The starting design is a nanobody that sits against a transcriptional regulator, pairing its CDR3 loop with one of the target's strands and laying CDR2 over a neighbouring aromatic patch.

The target sequence is: MGGLMHSTTTAFTHRGYLLNCAPARASDGSFQPYVVISRSSDGELVANRFFPSDLHFNDEDSAIAHARDWAVRWIDASSLTI

The starting nanobody is: QVQLQESGGGLVQPGGSLRLSCAASGDTSGINVMGWYRQAPGHQRELVAVKFGEDFIKYTESVKGRFTISRDNARKMVYLQMNSLKPEDTAVYYCNAGRARNGLVIEREYLYWGQGTQVTVSS

Predicted complex (target, then binder):
Amino acid sequence: MGGLMHSTTTAFTHRGYLLNCAPARASDGSFQPYVVISRSSDGELVANRFFPSDLHFNDEDSAIAHARDWAVRWIDASSLTI
Amino acid sequence: QVQLQESGGGLVQPGGSLRLSCAASGDTSGINVMGWYRQAPGHQRELVAVKFGEDFIKYTESVKGRFTISRDNARKMVYLQMNSLKPEDTAVYYCNAGRARNGLVIEREYLYWGQGTQVTVSS
């Protein structure tokens, strides 16, 4: 079905945080995952995650998913340790 | 502590160029993340460019190919070269710098911000 045509979505919300998962683009055209986490209410920057420099994906959606999955887990772990 | 001070903003016509500078002072040892953010009136602050170590540079899509982030360690300077400027680039530009640990920068403890410099692109 055509629902995948909007797979270029790079921003998500999770538990009051905004996750900007737009990847970096390497010179060979591959995608490096990257995420900026901010608070949805005021946009205040909370954290950045720079993944290992040799972690590259051939397609953009895979890099986005990798960064998003990490950020969701990180937020959940931080909330649980309270 | 690290203090950052931006300069180089101003008024420029569409298609013009500016170079923003960010002077770092204080204890700059271990700084391995540097970046530029911008905020236009009525908008949240957004990433423009970030550099981590030697190997990682990311630009937001709207500036890719037009803006270049660089660092001069000897002068304790961070630069943003801005070419082919457009009206939508109008904003206050903020330098930041920090120390990533295992690739993670938590803003509250390890990230420092400048006061901002205004860039206005208008005919």
């Amino acid at each position: 079905m055509g629902g995948l045509m909007h797979s270029t979505t790079t921003a998500f919300t999770h538990r009051g945080y905004l996750l900007n998962c737009a990847p970096a683009r390497a010179s060979d055209g591959s995608f490096q995952p990257y995420v900026v986490i901010s608070r949805s209410s005021d946009g205040e920057l909370v954290a950045n995650r720079f993944f290992p420099s040799d972690l590259h994906f051939n397609d953009e959606d895979s890099a986005i998913a990798h960064a998003r999955d990490w950020a969701v887990r990180w937020i959940d772990a931080s909330s649980l340790t309270i | 502590q690290v203090q950052l001070q931006e300069s180089g903003g101003g008024l420029v016509q569409p298609g013009g160029s500016l170079r923003l500078s960010c002077a770092a002072s204080g204890d700059t040892s271990g700084i391995n993340v540097m970046g530029w953010y911008r905020q236009a009136p009525g908008h949240q602050r957004e990433l423009v460019a970030v550099k981590f170590g030697e190997d990682f540079i990311k630009y937001t899509e709207s500036v890719k190919g037009r803006f270049t982030i660089s660092r001069d360690n000897a002068r304790k300077m961070v630069y943003l070269q801005m070419n082919s400027l457009k009206p939508e680039d109008t904003a206050v530009y903020y330098c930041n710098a920090g120390r990533a640990r295992n690739g993670l920068v938590i803003e509250r403890e390890y990230l420092y911000w400048g006061q901002g410099t205004q860039v206005t692109v208008s005919s």

Residues are numbered sequentially along each chain, not by an antibody scheme. In CDR3, Gly103, Val105 and Glu107 form backbone hydrogen bonds with target Phe50, Asn48 and Val46, respectively, while binder Leu104 and Ile106 lean on the target's helical Trp74. In CDR2, Val50, Phe52, Phe56 and Lys58 gather around target Tyr34 and Phe50. All structures and outcomes here are predicted rather than measured. Each variant is made from, and compared with, the best design so far, called the reference.

V105P ranks worse than the starting design. Binder Val105 pairs its backbone with target Asn48, and with proline there the nanobody cannot be placed reliably. Proline lacks an amide hydrogen and restricts the backbone, so it probably disrupts the strand pairing.

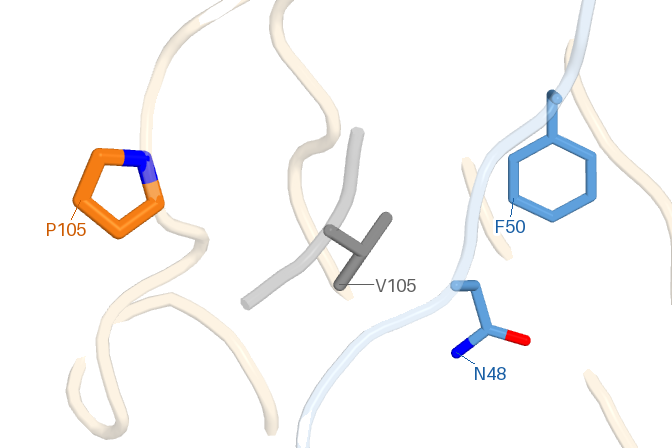
V105P is laid onto the reference pose, with the old side chain gray, the new one orange, and target Asn48 and Phe50 blue. Here and below, any dashes link polar atoms that lie close in one sampled model; a bond that most other predictions lack is treated as absent in the text.

F56R ranks about the same, so the reference stands. The CDR2 phenylalanine touches target Ala24, Gln32, Tyr34 and Phe50. Arginine keeps only Phe50 of these, but reaches target Ser53 and hydrogen-bonds to the backbone of target Phe51, which may offset the lost packing.

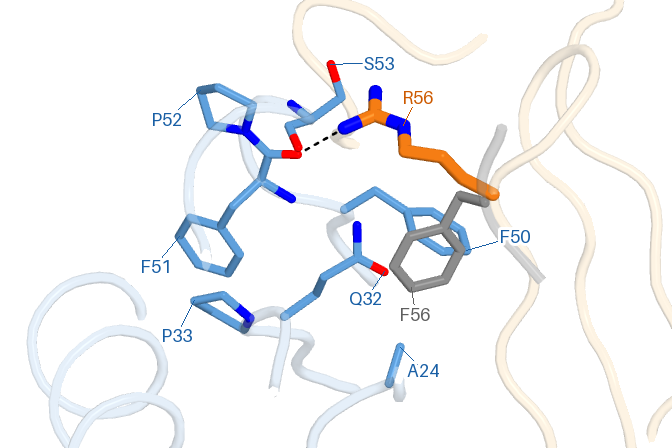
F56R is shown with target Ala24, Gln32, Phe50, Phe51 and Ser53.

V50W is predicted to bind far more weakly. This CDR2 valine fits against target Tyr34 and Phe50, whereas the variant has no dependable pose. Tryptophan is probably too bulky for the space beside those rings.

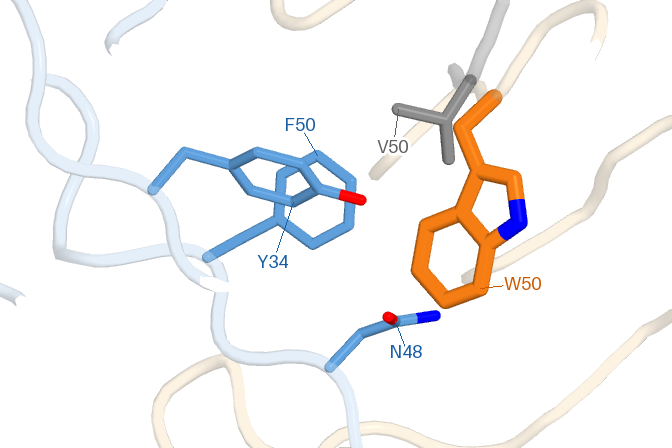
V50W appears beside target Tyr34, Asn48 and Phe50.

With V105L, the modelled interface improves, and this variant becomes the reference. Leucine keeps the backbone bond to target Asn48 and adds no clear contact, so the contacts leave the gain unexplained.

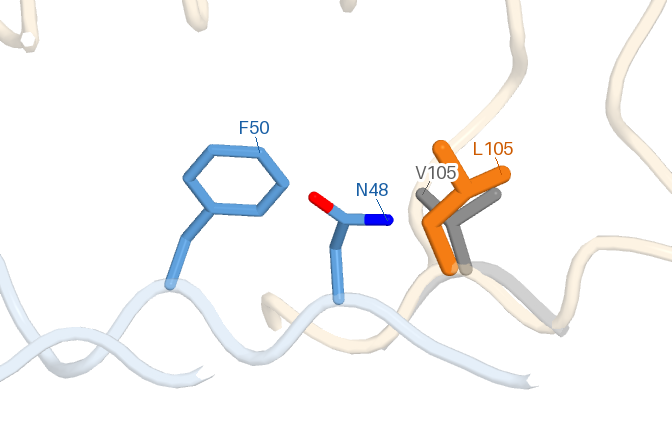
V105L is shown near target Asn48 and Phe50.

G103K is expected to be a much weaker binder. Binder Gly103 pairs with the backbone of target Phe50, and the lysine variant finds no convincing placement. The loop may need a conformation that favors glycine, or may lack room for a long side chain.

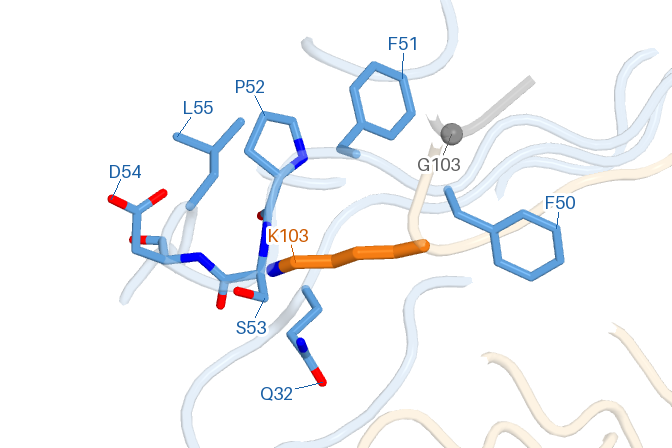
G103K is overlaid on the reference pose, near target Gln32 and Phe50 through Leu55.

F52H/D55Y/F56S ranks far worse. In the reference, both CDR2 phenylalanines touch target Phe50, while binder Asp55 only grazes target Ser53. The variant's pose is uncertain. Losing two hydrophobic rings is a plausible cause, but the three swaps cannot be separated.

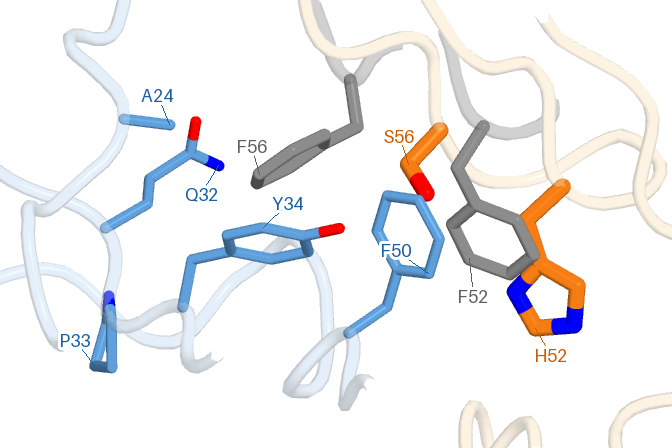
F56S and F52H are shown with target Ala24, Gln32, Tyr34 and Phe50.

With I57G, the modelled interface deteriorates sharply. Either residue at this CDR2 position hardly reaches target Ala24, yet binder Val50 loses its contact with target Tyr34. The effect seems indirect: isoleucine may brace CDR2 where flexible glycine cannot.

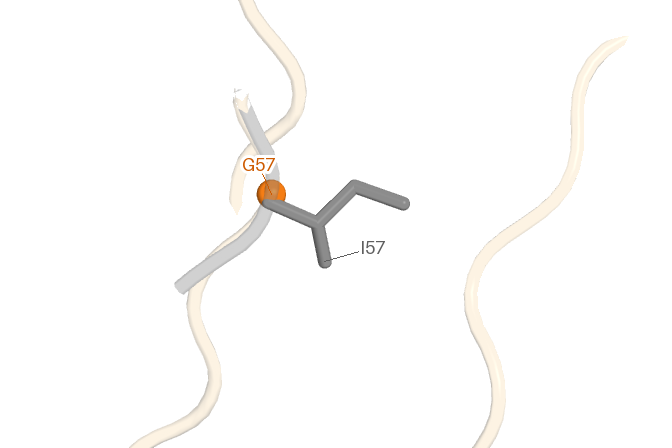
I57G is shown with no target residue close enough to draw.

E107G is predicted to bind more tightly and is carried forward. Glycine gives up the side-chain contacts with target Leu45 and Val46 but retains the backbone bond to Val46. In the starting design the glutamate lies near target Glu44, so relief of charge repulsion may contribute.

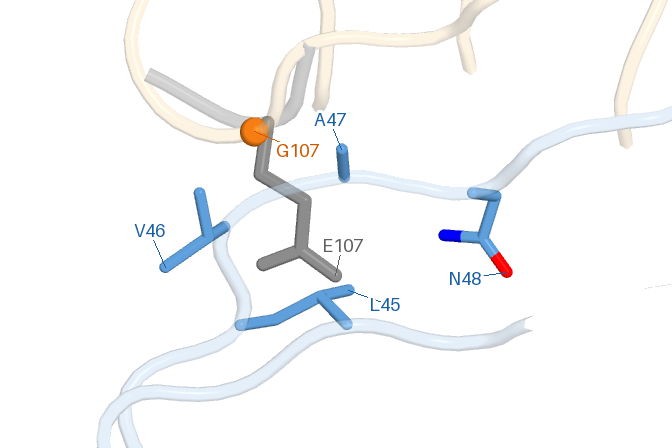
E107G appears alongside target Leu45, Val46, Ala47 and Asn48.

F52S ranks worse. Serine still touches target Phe50 from CDR2, but a small polar side chain presumably covers that ring less well than phenylalanine does.

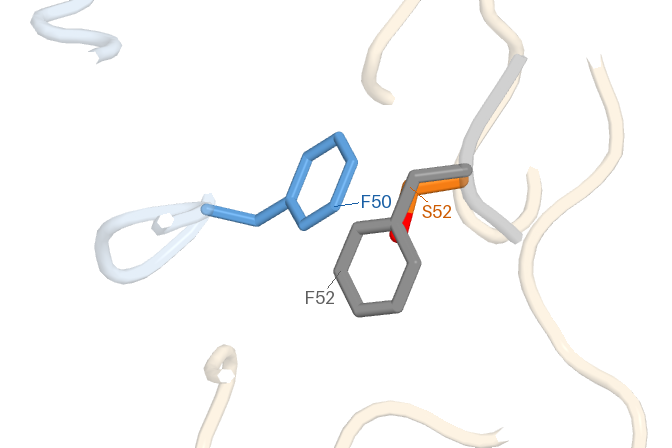
F52S is shown against target Phe50.

K58F is expected to be a stronger binder and becomes the reference. Both residues lie against target Ala22, Pro23, Ala24 and Tyr34. That surface is largely nonpolar, so it probably suits an aromatic ring better than a flexible, charged lysine, even though the neighbours are unchanged.

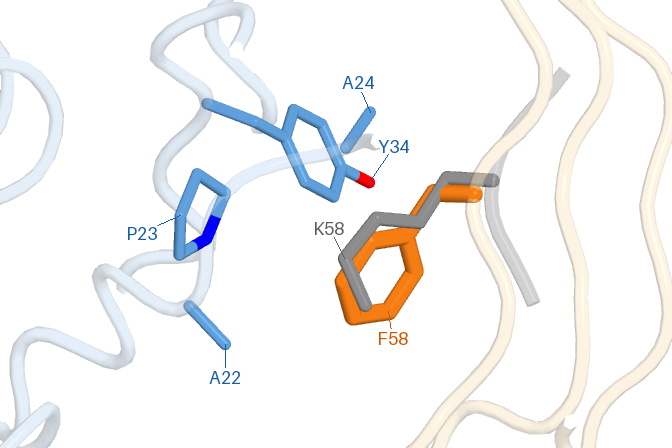
K58F is drawn with target Ala22, Pro23, Ala24 and Tyr34.

F52K/L105V/G107I is predicted to bind more weakly. Binder Lys52 still meets target Phe50, Val105 now touches that ring too, and Ile107 adds packing against target Leu45, Val46 and Ala47. Binder Gly103, however, loses a hydrogen bond to target Arg49. A charge beside the aromatic patch may outweigh the added contacts, though no swap is isolated here.

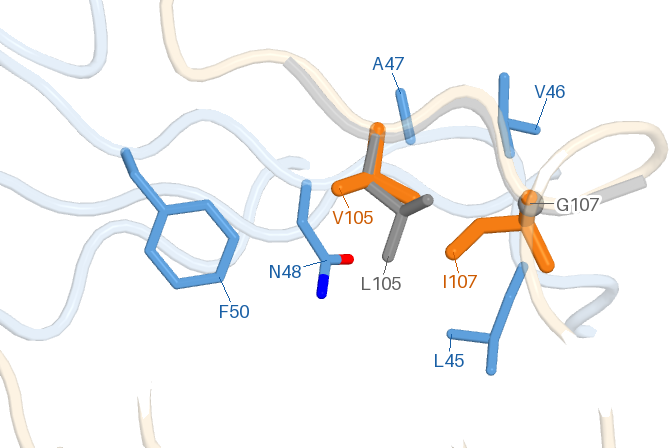
G107I and L105V are shown along target Leu45 through Asn48 and Phe50.

F56K ranks far worse. The ring that spans target Ala24, Gln32, Tyr34 and Phe50 is gone, and no trustworthy pose emerges. Charge alone is an unlikely explanation, since arginine is tolerated in the starting design. Its flat guanidinium group may replace a ring better than lysine's amine can.

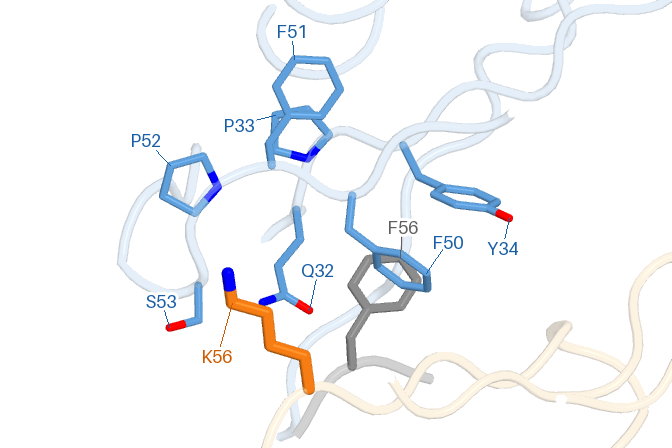
F56K appears near target Gln32, Tyr34, Phe50 and Ser53.

With L104I/G107I/Y110Q, the modelled interface improves, and all three CDR3 swaps are kept. Binder position 104 stays on target Trp70 and trades Trp74 for Arg49, while binder Ile106 picks up Trp74. The new Ile107 covers target Leu45, Val46 and Ala47, and framework Tyr37 also meets Leu45. Binder position 110 has no lasting contact before or after. Fuller hydrophobic packing along the strand is a likely reason, but the gain belongs to the set.

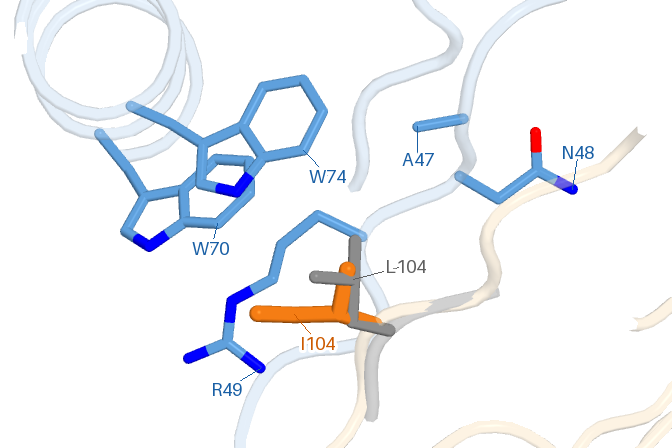
L104I is shown among target Ala47, Asn48, Arg49, Trp70 and Trp74.

L105V/L111S ranks better and becomes the reference. Valine keeps the backbone bond to target Asn48 but drops leucine's packing against it, and binder Tyr37 gains a hydrogen bond to that asparagine. Binder Gln44 also reaches target Gly43, while neither residue at 111 steadily touches the target. Valine may make room for Tyr37, but leucine ranks better when tested alone in the starting design, so either the context or Ser111 could matter.

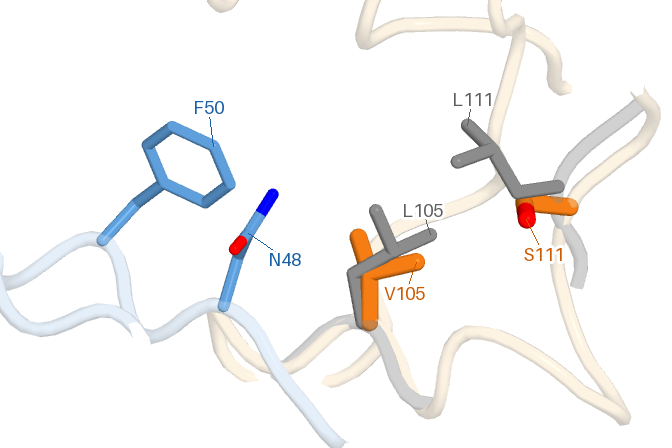
L105V and L111S are drawn with target Asn48 and Phe50.

F56Y is expected to be a weaker binder. Tyrosine gains a hydrogen bond to the backbone of target Pro33 but loses contact with target Tyr34. Accommodating the hydroxyl may shift the ring, costing more in packing than the bond returns.

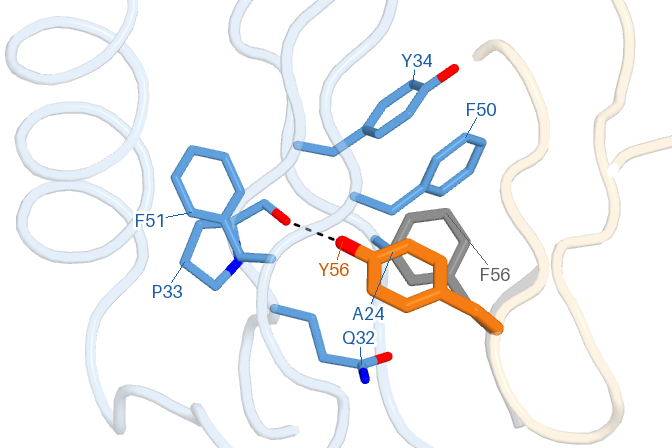
F56Y is shown with target Ala24, Gln32, Pro33, Tyr34 and Phe50.

With F58G/I104L/I107G, the modelled interface deteriorates. Binder Gly58 merely brushes target Ala24, and Gly107 keeps only its backbone bond to target Val46. Binder Leu104 adds a contact with target Trp74, apparently too little to make up for two stripped patches.

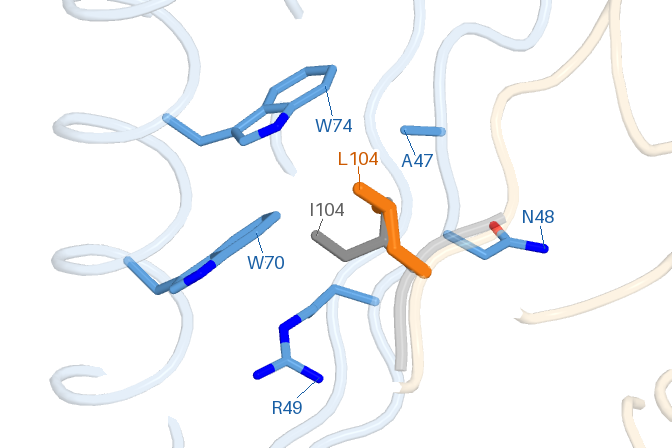
I104L appears among target Arg49, Trp70 and Trp74.

F52L leaves predicted binding essentially unchanged and is not kept. Leucine rests on target Phe50 as phenylalanine does, suggesting that hydrophobic bulk matters more here than aromaticity.

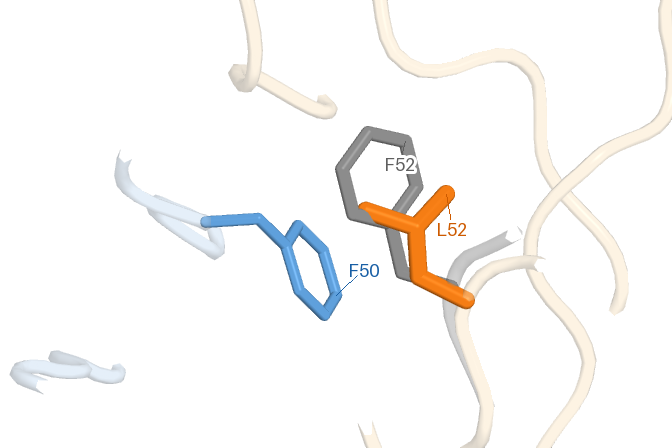
F52L is shown beside target Phe50.

F52Y/I107V ranks about level with the reference, which stays in place. Tyrosine maintains the contact with target Phe50, and valine still covers target Leu45, Val46 and Ala47. These conservative swaps appear tolerated together, although binder Tyr37 loses its bond to target Asn48.

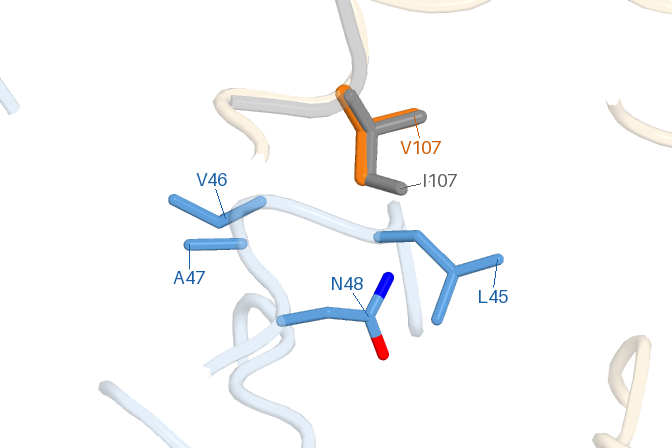
I107V is drawn against target Leu45, Val46, Ala47 and Asn48.

V50E/I107L is predicted to bind more weakly. Binder Glu50 hydrogen-bonds to target Tyr34 and Asn48 but loses valine's packing against Tyr34. Binder Leu107 keeps isoleucine's contacts and also reaches Asn48. Burying a carboxylate may cost more than its hydrogen bonds repay, though leucine could share the responsibility.

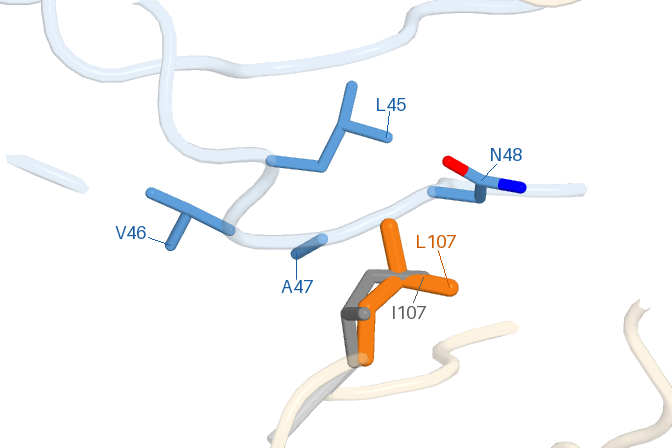
I107L is shown next to target Leu45 through Asn48.

The best design overall is the reference reached with L105V/L111S, and it ranks far better than the start. Its net changes are K58F/L104I/E107I/Y110Q/L111S, with position 105 back at valine, and its interface is predicted with confidence.

Its sequence is: QVQLQESGGGLVQPGGSLRLSCAASGDTSGINVMGWYRQAPGHQRELVAVKFGEDFIFYTESVKGRFTISRDNARKMVYLQMNSLKPEDTAVYYCNAGRARNGIVIIREQSYWGQGTQVTVSS

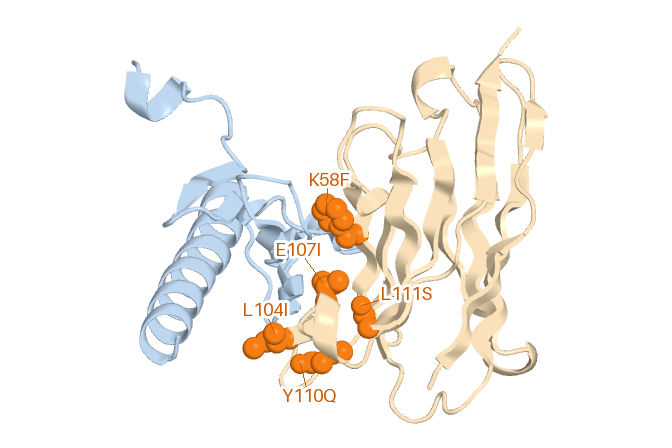
The whole complex shows the target in pale blue, the binder in pale orange, and side chains that differ from the start as orange spheres.

Against this target, the predictions favor a binder that combines strand pairing with well-fitted hydrophobic side chains. In CDR3, positions 103, 105 and 107 carry the backbone bonds. The preferred pattern is glycine at 103, valine or leucine at 105, and isoleucine, or perhaps valine, at 107 in place of glutamate. Between them, binder Ile104 and Ile106 cover target Trp70 and Trp74. Framework Tyr37 supports this edge at target Leu45 and Asn48, and binder Arg108 forms a salt bridge with target Glu44.

Over target Tyr34 and Phe50, the predictions favor a CDR2 with compact valine at 50, a sizeable hydrophobic residue at 52, phenylalanine at both 56 and 58, and Ile57 retained between them. They disfavor proline in the paired strand, lysine at 103 or 56, tyrosine at 56, serine at 52, glycine at 57, and great bulk or probably charge at 50. On this aromatic patch, an extra hydrogen bond is not a dependable substitute for close nonpolar packing.